The surface covered by this nanobody lay on an antibiotic biosynthesis monooxygenase from Rhodobacterales. It comprised a β-strand near the target's C-terminus, the short helix and loop residues leading into it, a neighbouring hydrophobic patch, and a helical stretch alongside. All structures and outcomes were computed rather than measured, with each substitution's effect inferred from a predicted interface.

Target sequence: MTQIAETVTFKLAADVTKEDFVNIMKGTESFVRNADGFVFRRLSAGDDGLWTDTVIWADMDCAQSAAAAFPKQDFAPAVMAAIAPDTVTMRHDAIHWTIGAS

Starting nanobody sequence: EVQLVESGGGLVQPGRSLTLSCAASGFTVSVYAMGWYRQAPGKQRELVAAILSFLTIYADSVKGRFTISRDNAKNSIYLQMNSLRPEDTALYYCAKIGGSWSYKNLLGNVDYWGQGTQVTVSS

Modelled complex:
């Protein structure tokens, strides 16, 4: 069983601030925390306005099951409206080695 | 083994409706990104509609007329095509999109294609 790094990159929709977006994404916490196989998540942004949302899953089936359930959640319309859809890239990479801070 | 089997194509008059079906085997439709693509004679294959993780996408030429959906119990996806036009004539393909994709290159990220079902819109 190989852990999966799910990495989504995107830009925000017009008129969406960083603060507004972070507050919207905090609304997803309970769903992701309770999803089967959830390991870790971080949300970051570069100076160029590109956002990166990384979630570590126990396996690919867990990642895909959470992704399939996401559109049905009450917060999904707000998340979708805040992202520029033509900028989205999705990756699922097998994790071969991990180090955490002690 | 992954298999995708399209059905529901045919000859219809302009303004009529068709529903395409795609039965999948070898994987669970509900957990993967899926799409409908089409190829007209002499043209490149193009995206028609996709159900992605958190996005549903339609080509501009079909927005408001076509609807993609899935039925988890039947492990299938569908394309409801309303208000059909002659320019919708094409071979329509069901596709399983890979776990890694970009919006701008959904064609290049297809893992498996069906054989296609012909839709012809003519008087």
């Amino acid at each position: 069983m190989t852990q999966i790094a799910e990495t989504v990159t995107f830009k925000l929709a017009a008129d969406v601030t960083k603060e507004d977006f972070v507050n919207i994404m905090k609304g997803t916490e309970s769903f992701v925390r309770n999803a089967d196989g959830f390991v870790f998540r971080r949300l970051s942004a570069g100076d160029d306005g590109l956002w990166t949302d990384t979630v570590i899953w126990a396996d690919m089936d867990c990642a895909q099951s959470a992704a399939a359930a996401f559109p049905k959640q009450d917060f999904a319309p707000a998340v979708m409206a805040a992202i520029a859809p033509d900028t989205v890239t999705m990756r699922h990479d097998a994790i071969h080695w991990t180090i955490g801070a002690s | 083994e992954v298999q995708l089997v399209e059905s529901g194509g045919g000859l219809v008059q302009p303004g009529r409706s068709l529903t395409l079906s795609c039965a999948a085997s070898g994987f669970t439709v509900s957990v993967y990104a899926m799409g409908w693509y089409r190829q007209a004679p002499g043209k490149q294959r193009e995206l028609v509609a996709a159900i992605l993780s958190f996005l549903t996408i339609y080509a501009d030429s079909v927005k408001g007329r076509f609807t993609i959906s899935r039925d988890n119990a039947k492990n299938s996806i569908y394309l409801q095509m309303n208000s059909l036009r002659p320019e919708d004539t094409a071979l329509y393909y069901c596709a399983k999109i890979g776990g890694s994709w970009s919006y701008k290159n959904l064609l290049g990220n297809v893992d498996y294609w069906g054989q296609g079902t012909q839709v012809t819109v003519s008087s």

Numbering is sequential along each chain and follows no antibody scheme. In the starting model, binder CDR3 residues Gly99 to Tyr103 ran along target residues Val88 to His92, forming backbone hydrogen bonds. CDR2 placed Phe54 and Leu55 against the hydrophobic patch, while Val31 and Tyr32 of CDR1 rested on target Gln64. Each candidate was compared with the parent sequence, meaning the best design up to that point.

## Candidate 1: Gly99Glu

Relative to the parent sequence, Gly99Glu was predicted to leave complex formation essentially unaffected. This CDR3 position kept its backbone hydrogen bond to target His92, and the new side chain reached target Met60. The added contact brought no evident benefit, and glycine stayed.

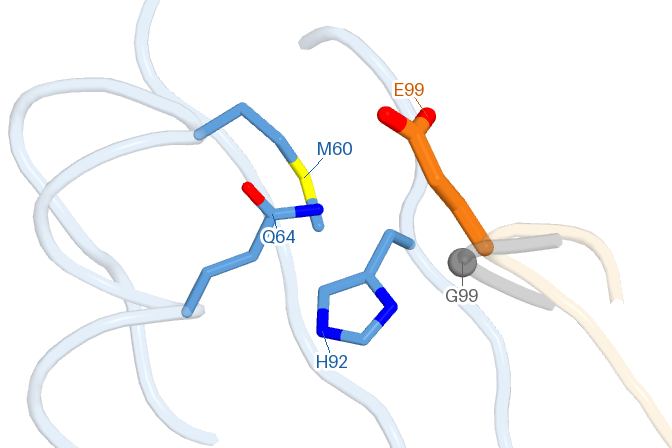
Gly99Glu beside target Met60, Gln64 and His92, with the old residue in gray, the new side chain in orange and target residues in blue. The close-ups each come from a single predicted structure, whose polar contacts are dashed; the description keeps to bonds found in a majority of the models.

## Candidate 2: Val31Gly

What Val31Gly did to predicted binding was improve it. In CDR1, valine had rested against target Gln64, whereas glycine only grazed Gln64 and Ala68. Reduced contact did not explain the gain, though removing a β-branched side chain may have let the loop settle more comfortably. This candidate became the parent sequence.

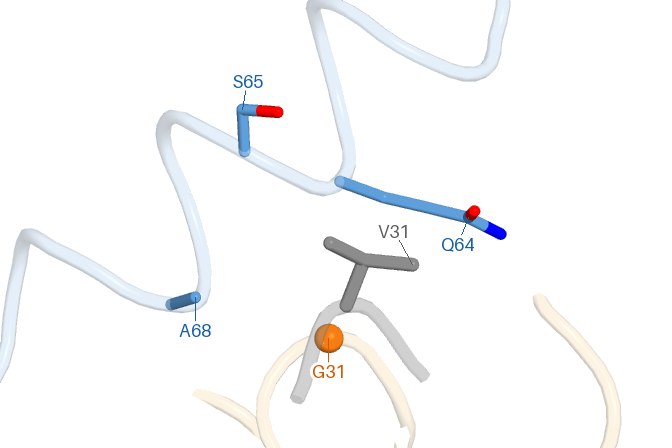
Val31Gly near target Gln64, Ser65 and Ala68.

## Candidate 3: Ser53Leu/Ser102Met

Following Ser53Leu/Ser102Met, the nanobody was expected to bind far more weakly. In the parent, Ser53 of CDR2 lightly brushed target Ala67, Pro71 and Met90, and Ser102 of CDR3 lay against target Thr89. The variant could not be placed reliably on the target, so its contacts were unknown. Either larger side chain might have crowded the interface, and neither was kept.

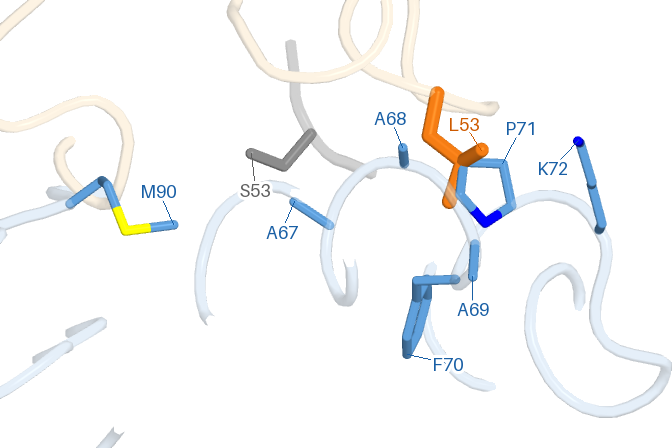
Ser53Leu superimposed on the parent's pose, near target Ala67, Pro71 and Met90.

## Candidate 4: Tyr103Val

The model suggested that Tyr103Val left affinity higher than before. Tyrosine at this CDR3 position had contacted target Pro85 and Asp86. Valine sat against Asp86 and Val88 and preserved the main-chain hydrogen bond with Val88, while binder Lys104 gained a contact with Asp86. A compact, strand-favoring side chain may have better suited this end of the paired backbones. Val103 was carried forward.

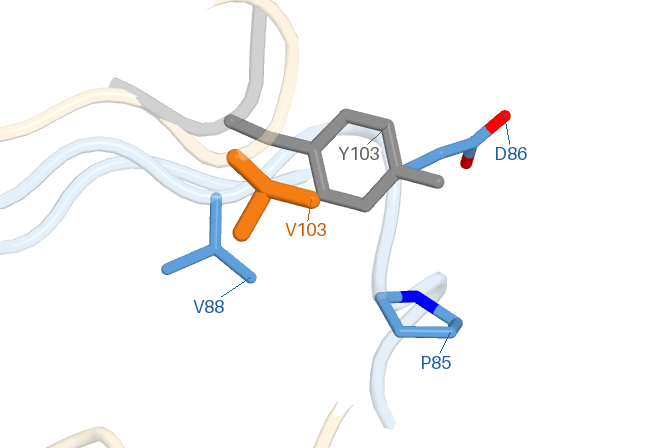
Tyr103Val with target Pro85, Asp86 and Val88.

## Candidate 5: Ser100Gly

In mutant Ser100Gly, computed target binding was diminished. The CDR3 serine had leaned on target Arg91 and hydrogen-bonded to the backbone of His92. Glycine lost that bond and made only glancing contact with target Met90 and Arg91. The missing polar side chain, perhaps together with greater backbone flexibility, was a plausible cause. The parent sequence was retained.

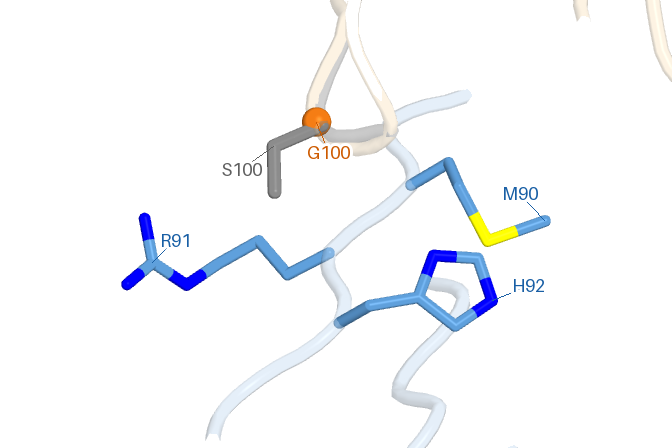
Ser100Gly opposite target Met90, Arg91 and His92.

## Candidate 6: Gly99Ser/Ser100Asn

Relative to the parent sequence, Gly99Ser/Ser100Asn seemed to favor complex formation in the model. Ser99 kept the backbone hydrogen bond to target His92 and added packing against that residue. Asn100 reproduced the earlier contact with target Arg91 and the bond to the His92 backbone. Farther along CDR3, Val103 gained contact with target Pro85. The strand may have fitted more snugly, but neither substitution could be credited alone. Both entered the parent sequence.

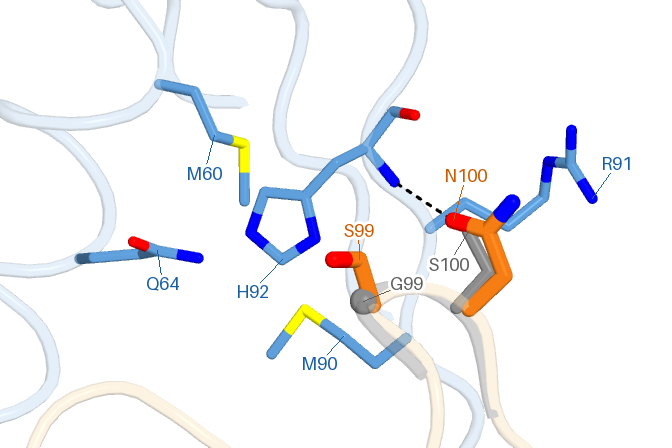
Gly99Ser/Ser100Asn with target Met60, Gln64, Met90, Arg91 and His92.

## Candidate 7: Tyr32Asp

Tyr32Asp did essentially nothing to predicted binding. In the parent, this CDR1 tyrosine both lay against target Gln64 and hydrogen-bonded to it. Aspartate kept only a hydrogen bond, and binder Val103 lost its contact with target Pro85. The aromatic ring appeared dispensable, but aspartate offered no advantage and was not adopted.

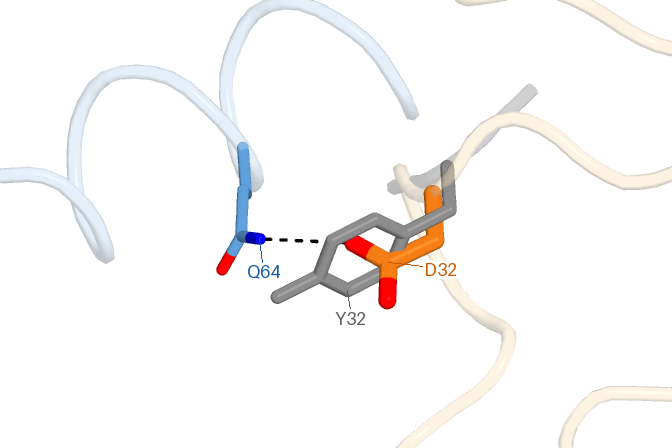
Tyr32Asp beside target Gln64.

## Candidate 8: Trp101Phe

The model suggested that Trp101Phe left affinity lower than before. Tryptophan, central to the bound stretch of CDR3, had spanned target Val88 and Met90. Phenylalanine retained the packing and main-chain hydrogen bond with Met90 but no longer reached Val88. Elsewhere, binder Ser53 gained contact with target Ala67, and binder Val103 lost target Pro85. The smaller ring probably covered the hydrophobic surface less completely, and Trp101 stayed.

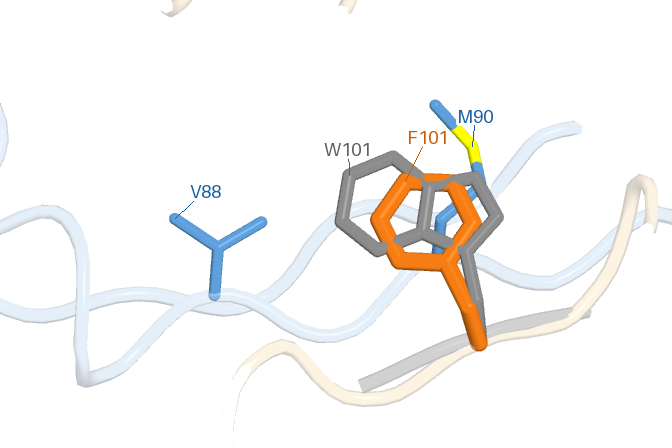
Trp101Phe with target Val88 and Met90.

## Candidate 9: Tyr32Asn

In mutant Tyr32Asn, predicted target binding was enhanced. Asparagine gave up the ring's packing against target Gln64 while keeping a hydrogen bond to it. Aspartate had done the same without a gain, so this contact alone did not explain the result. A neutral amide may have been cheaper to desolvate than a carboxylate. Asn32 joined the parent sequence.

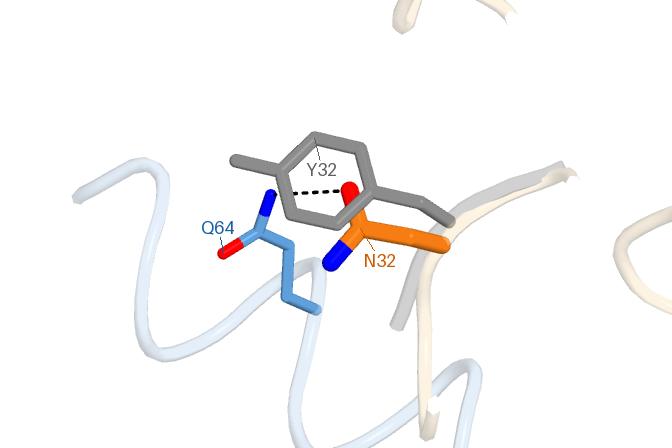
Tyr32Asn beside target Gln64.

## Candidate 10: Asn100Tyr

Following Asn100Tyr, the nanobody was expected to bind more weakly. Tyrosine maintained the contact with target Arg91 and the hydrogen bond to the His92 backbone, and added packing against His92. The contacts gave no clear reason for the decline, although the bulky ring may have been awkward to accommodate beside the strand. Asparagine was retained.

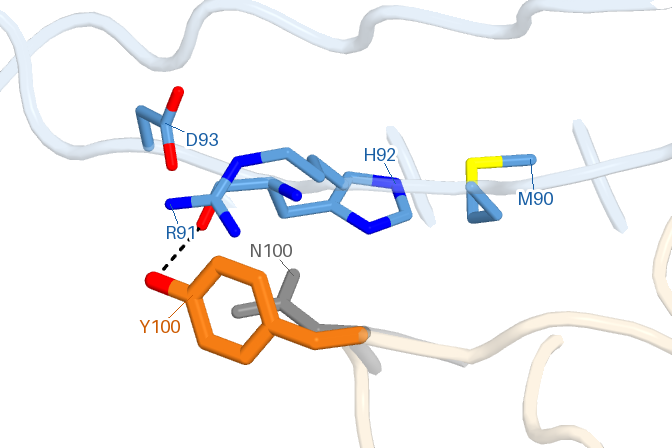
Asn100Tyr alongside target Met90, Arg91, His92 and Asp93.

## Candidate 11: Ser30Arg

Relative to the parent sequence, Ser30Arg seemed to leave modelled complex formation unaffected. The CDR1 serine had scarcely reached target Ala68, and arginine made fuller contact with it. Meanwhile, binder Leu55 lost contact with target Pro85. These changes may have been minor or may have offset each other, and Ser30 remained.

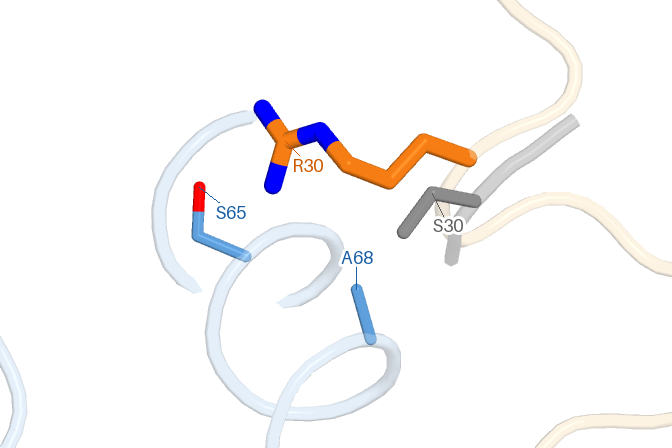
Ser30Arg near target Ser65 and Ala68.

## Candidate 12: Asn32Leu/Ser102Phe

What Asn32Leu/Ser102Phe did to predicted binding was reduce it sharply. No dependable bound arrangement emerged, so any explanation rested on the parent's contacts. Leucine's side chain could not replace the hydrogen bond from Asn32 to target Gln64, and phenylalanine put a large ring where Ser102 had met target Thr89. As in candidate 3, a severe loss accompanied a bulky residue at position 102, but its role was not isolated. Both substitutions were dropped.

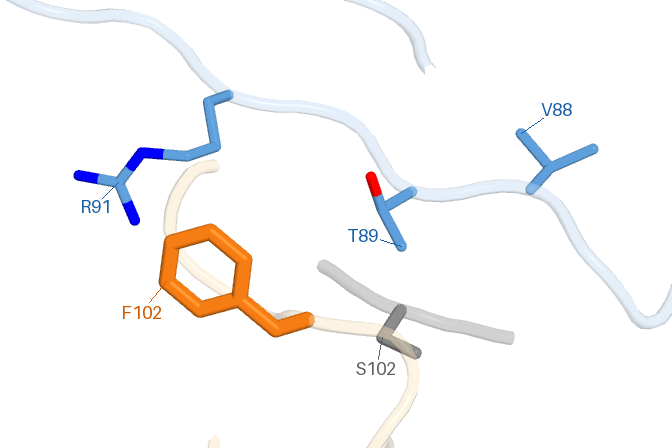
Ser102Phe superimposed on the parent's pose, near target Val88, Thr89 and Arg91.

## Candidate 13: Phe54Tyr/Ser102Asp

Following Phe54Tyr/Ser102Asp, the nanobody was predicted to bind more weakly. Phe54 of CDR2 had nestled among target Val8, Phe70, Met80 and Ile83, whereas tyrosine contacted only Phe70 and Met80. Asp102 still met target Thr89, and binder Trp101 and Val103 gained contacts with target Thr89 and Thr87, respectively. A hydroxyl may have been poorly suited to the nonpolar patch, though the new charge at position 102 could also have contributed. The parent sequence stood.

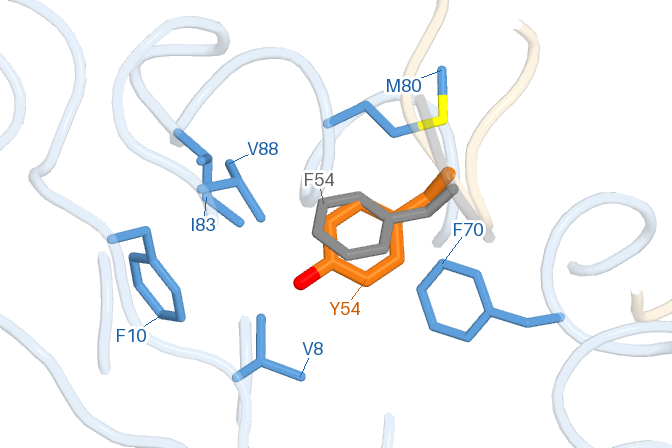
Phe54Tyr among target Val8, Phe10, Phe70, Met80, Ile83 and Val88.

## Candidate 14: Gly31Leu

The model suggested that Gly31Leu left affinity about where it was. Glycine had only skimmed target Gln64, Ala67 and Ala68. Leucine settled against Gln64, while binder Leu55 lost target Pro85. Since leucine was tolerated, valine's earlier disadvantage may have reflected branching near the backbone more than size, although the surrounding sequence had also changed. Gly31 was kept.

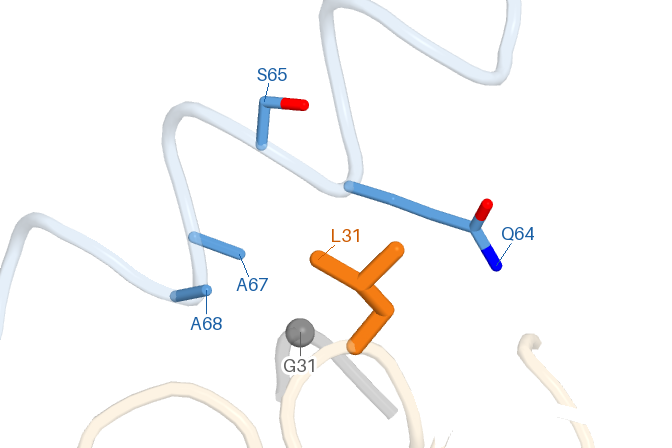
Gly31Leu near target Gln64, Ser65, Ala67 and Ala68.

## Candidate 15: Asn100Glu

In mutant Asn100Glu, computed target binding was diminished. Glutamate stayed against target Arg91 and formed a salt bridge with it, but the hydrogen bond to the His92 backbone disappeared. Binder Leu55 also lost contact with target Pro85. The charge pair apparently did not compensate for these losses, and Asn100 remained.

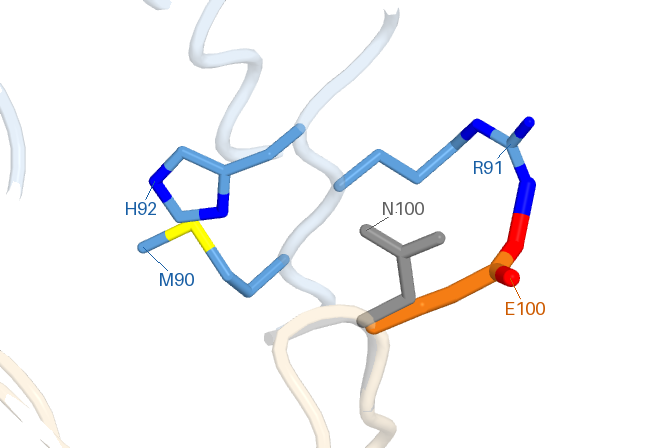
Asn100Glu opposite target Met90, Arg91 and His92.

## Candidate 16: Trp101His/Val103Trp

Relative to the parent sequence, Trp101His/Val103Trp was predicted to strongly disfavor complex formation. His101 kept the contact with target Met90 but lost Val88, and Trp103 contacted target Pro85 and Val88 in place of Asp86 and Val88. Both main-chain hydrogen bonds survived, while binder Leu55 lost contact with Val88. Earlier comparisons had disfavored a smaller ring at 101 and an aromatic residue at 103, so both substitutions may have contributed. Neither was carried forward.

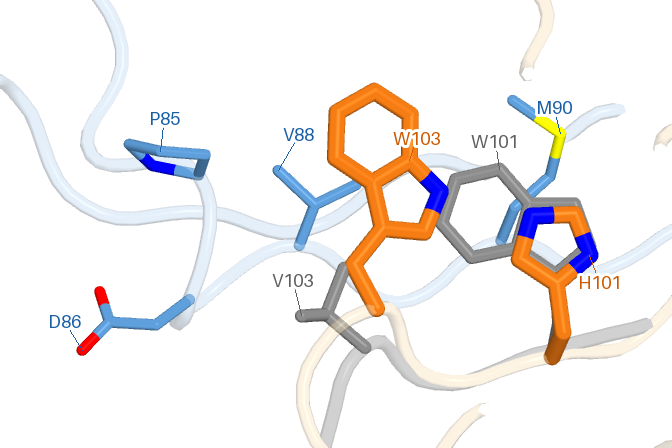
Trp101His/Val103Trp with target Pro85, Asp86, Val88 and Met90.

## The resulting design and the target's preferences

The highest-ranked design was candidate 9, which carried Val31Gly/Tyr32Asn/Gly99Ser/Ser100Asn/Tyr103Val. Its predicted binding was far better than that of the starting nanobody, and its interface was modelled with confidence.

Final nanobody sequence: EVQLVESGGGLVQPGRSLTLSCAASGFTVSGNAMGWYRQAPGKQRELVAAILSFLTIYADSVKGRFTISRDNAKNSIYLQMNSLRPEDTALYYCAKIGSNWSVKNLLGNVDYWGQGTQVTVSS

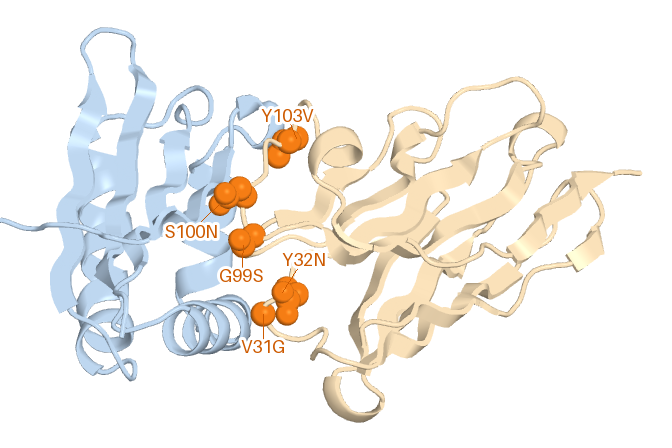
The whole final complex, with the target in pale blue, the binder in pale orange and side chains that differ from the start as orange spheres.

The predictions favored a CDR3 paired through backbone hydrogen bonds with target Val88, Met90 and His92. Within that loop, they preferred tryptophan at 101 to span Val88 and Met90, a compact valine at 103, and a small, neutral, polar residue at 100 that bonded to the His92 backbone. Asn100 together with Ser99 ranked best. In CDR2, hydrophobic Phe54 covered target Val8, Phe70, Met80 and Ile83, flanked by Leu55, which was never varied. In CDR1, the predictions favored glycine at 31, with leucine tolerated, and asparagine at 32 as a hydrogen-bond partner for target Gln64.

They disfavored valine at binder position 31, glycine, tyrosine or glutamate at 100, a smaller ring at 101, and a large aromatic at 103. Bulk at 53, a hydroxyl at 54, and bulk or charge at 102 also looked worth avoiding, although that evidence came only from paired substitutions. Extra contacts at binder positions 30, 31 or 99 did not by themselves raise predicted affinity.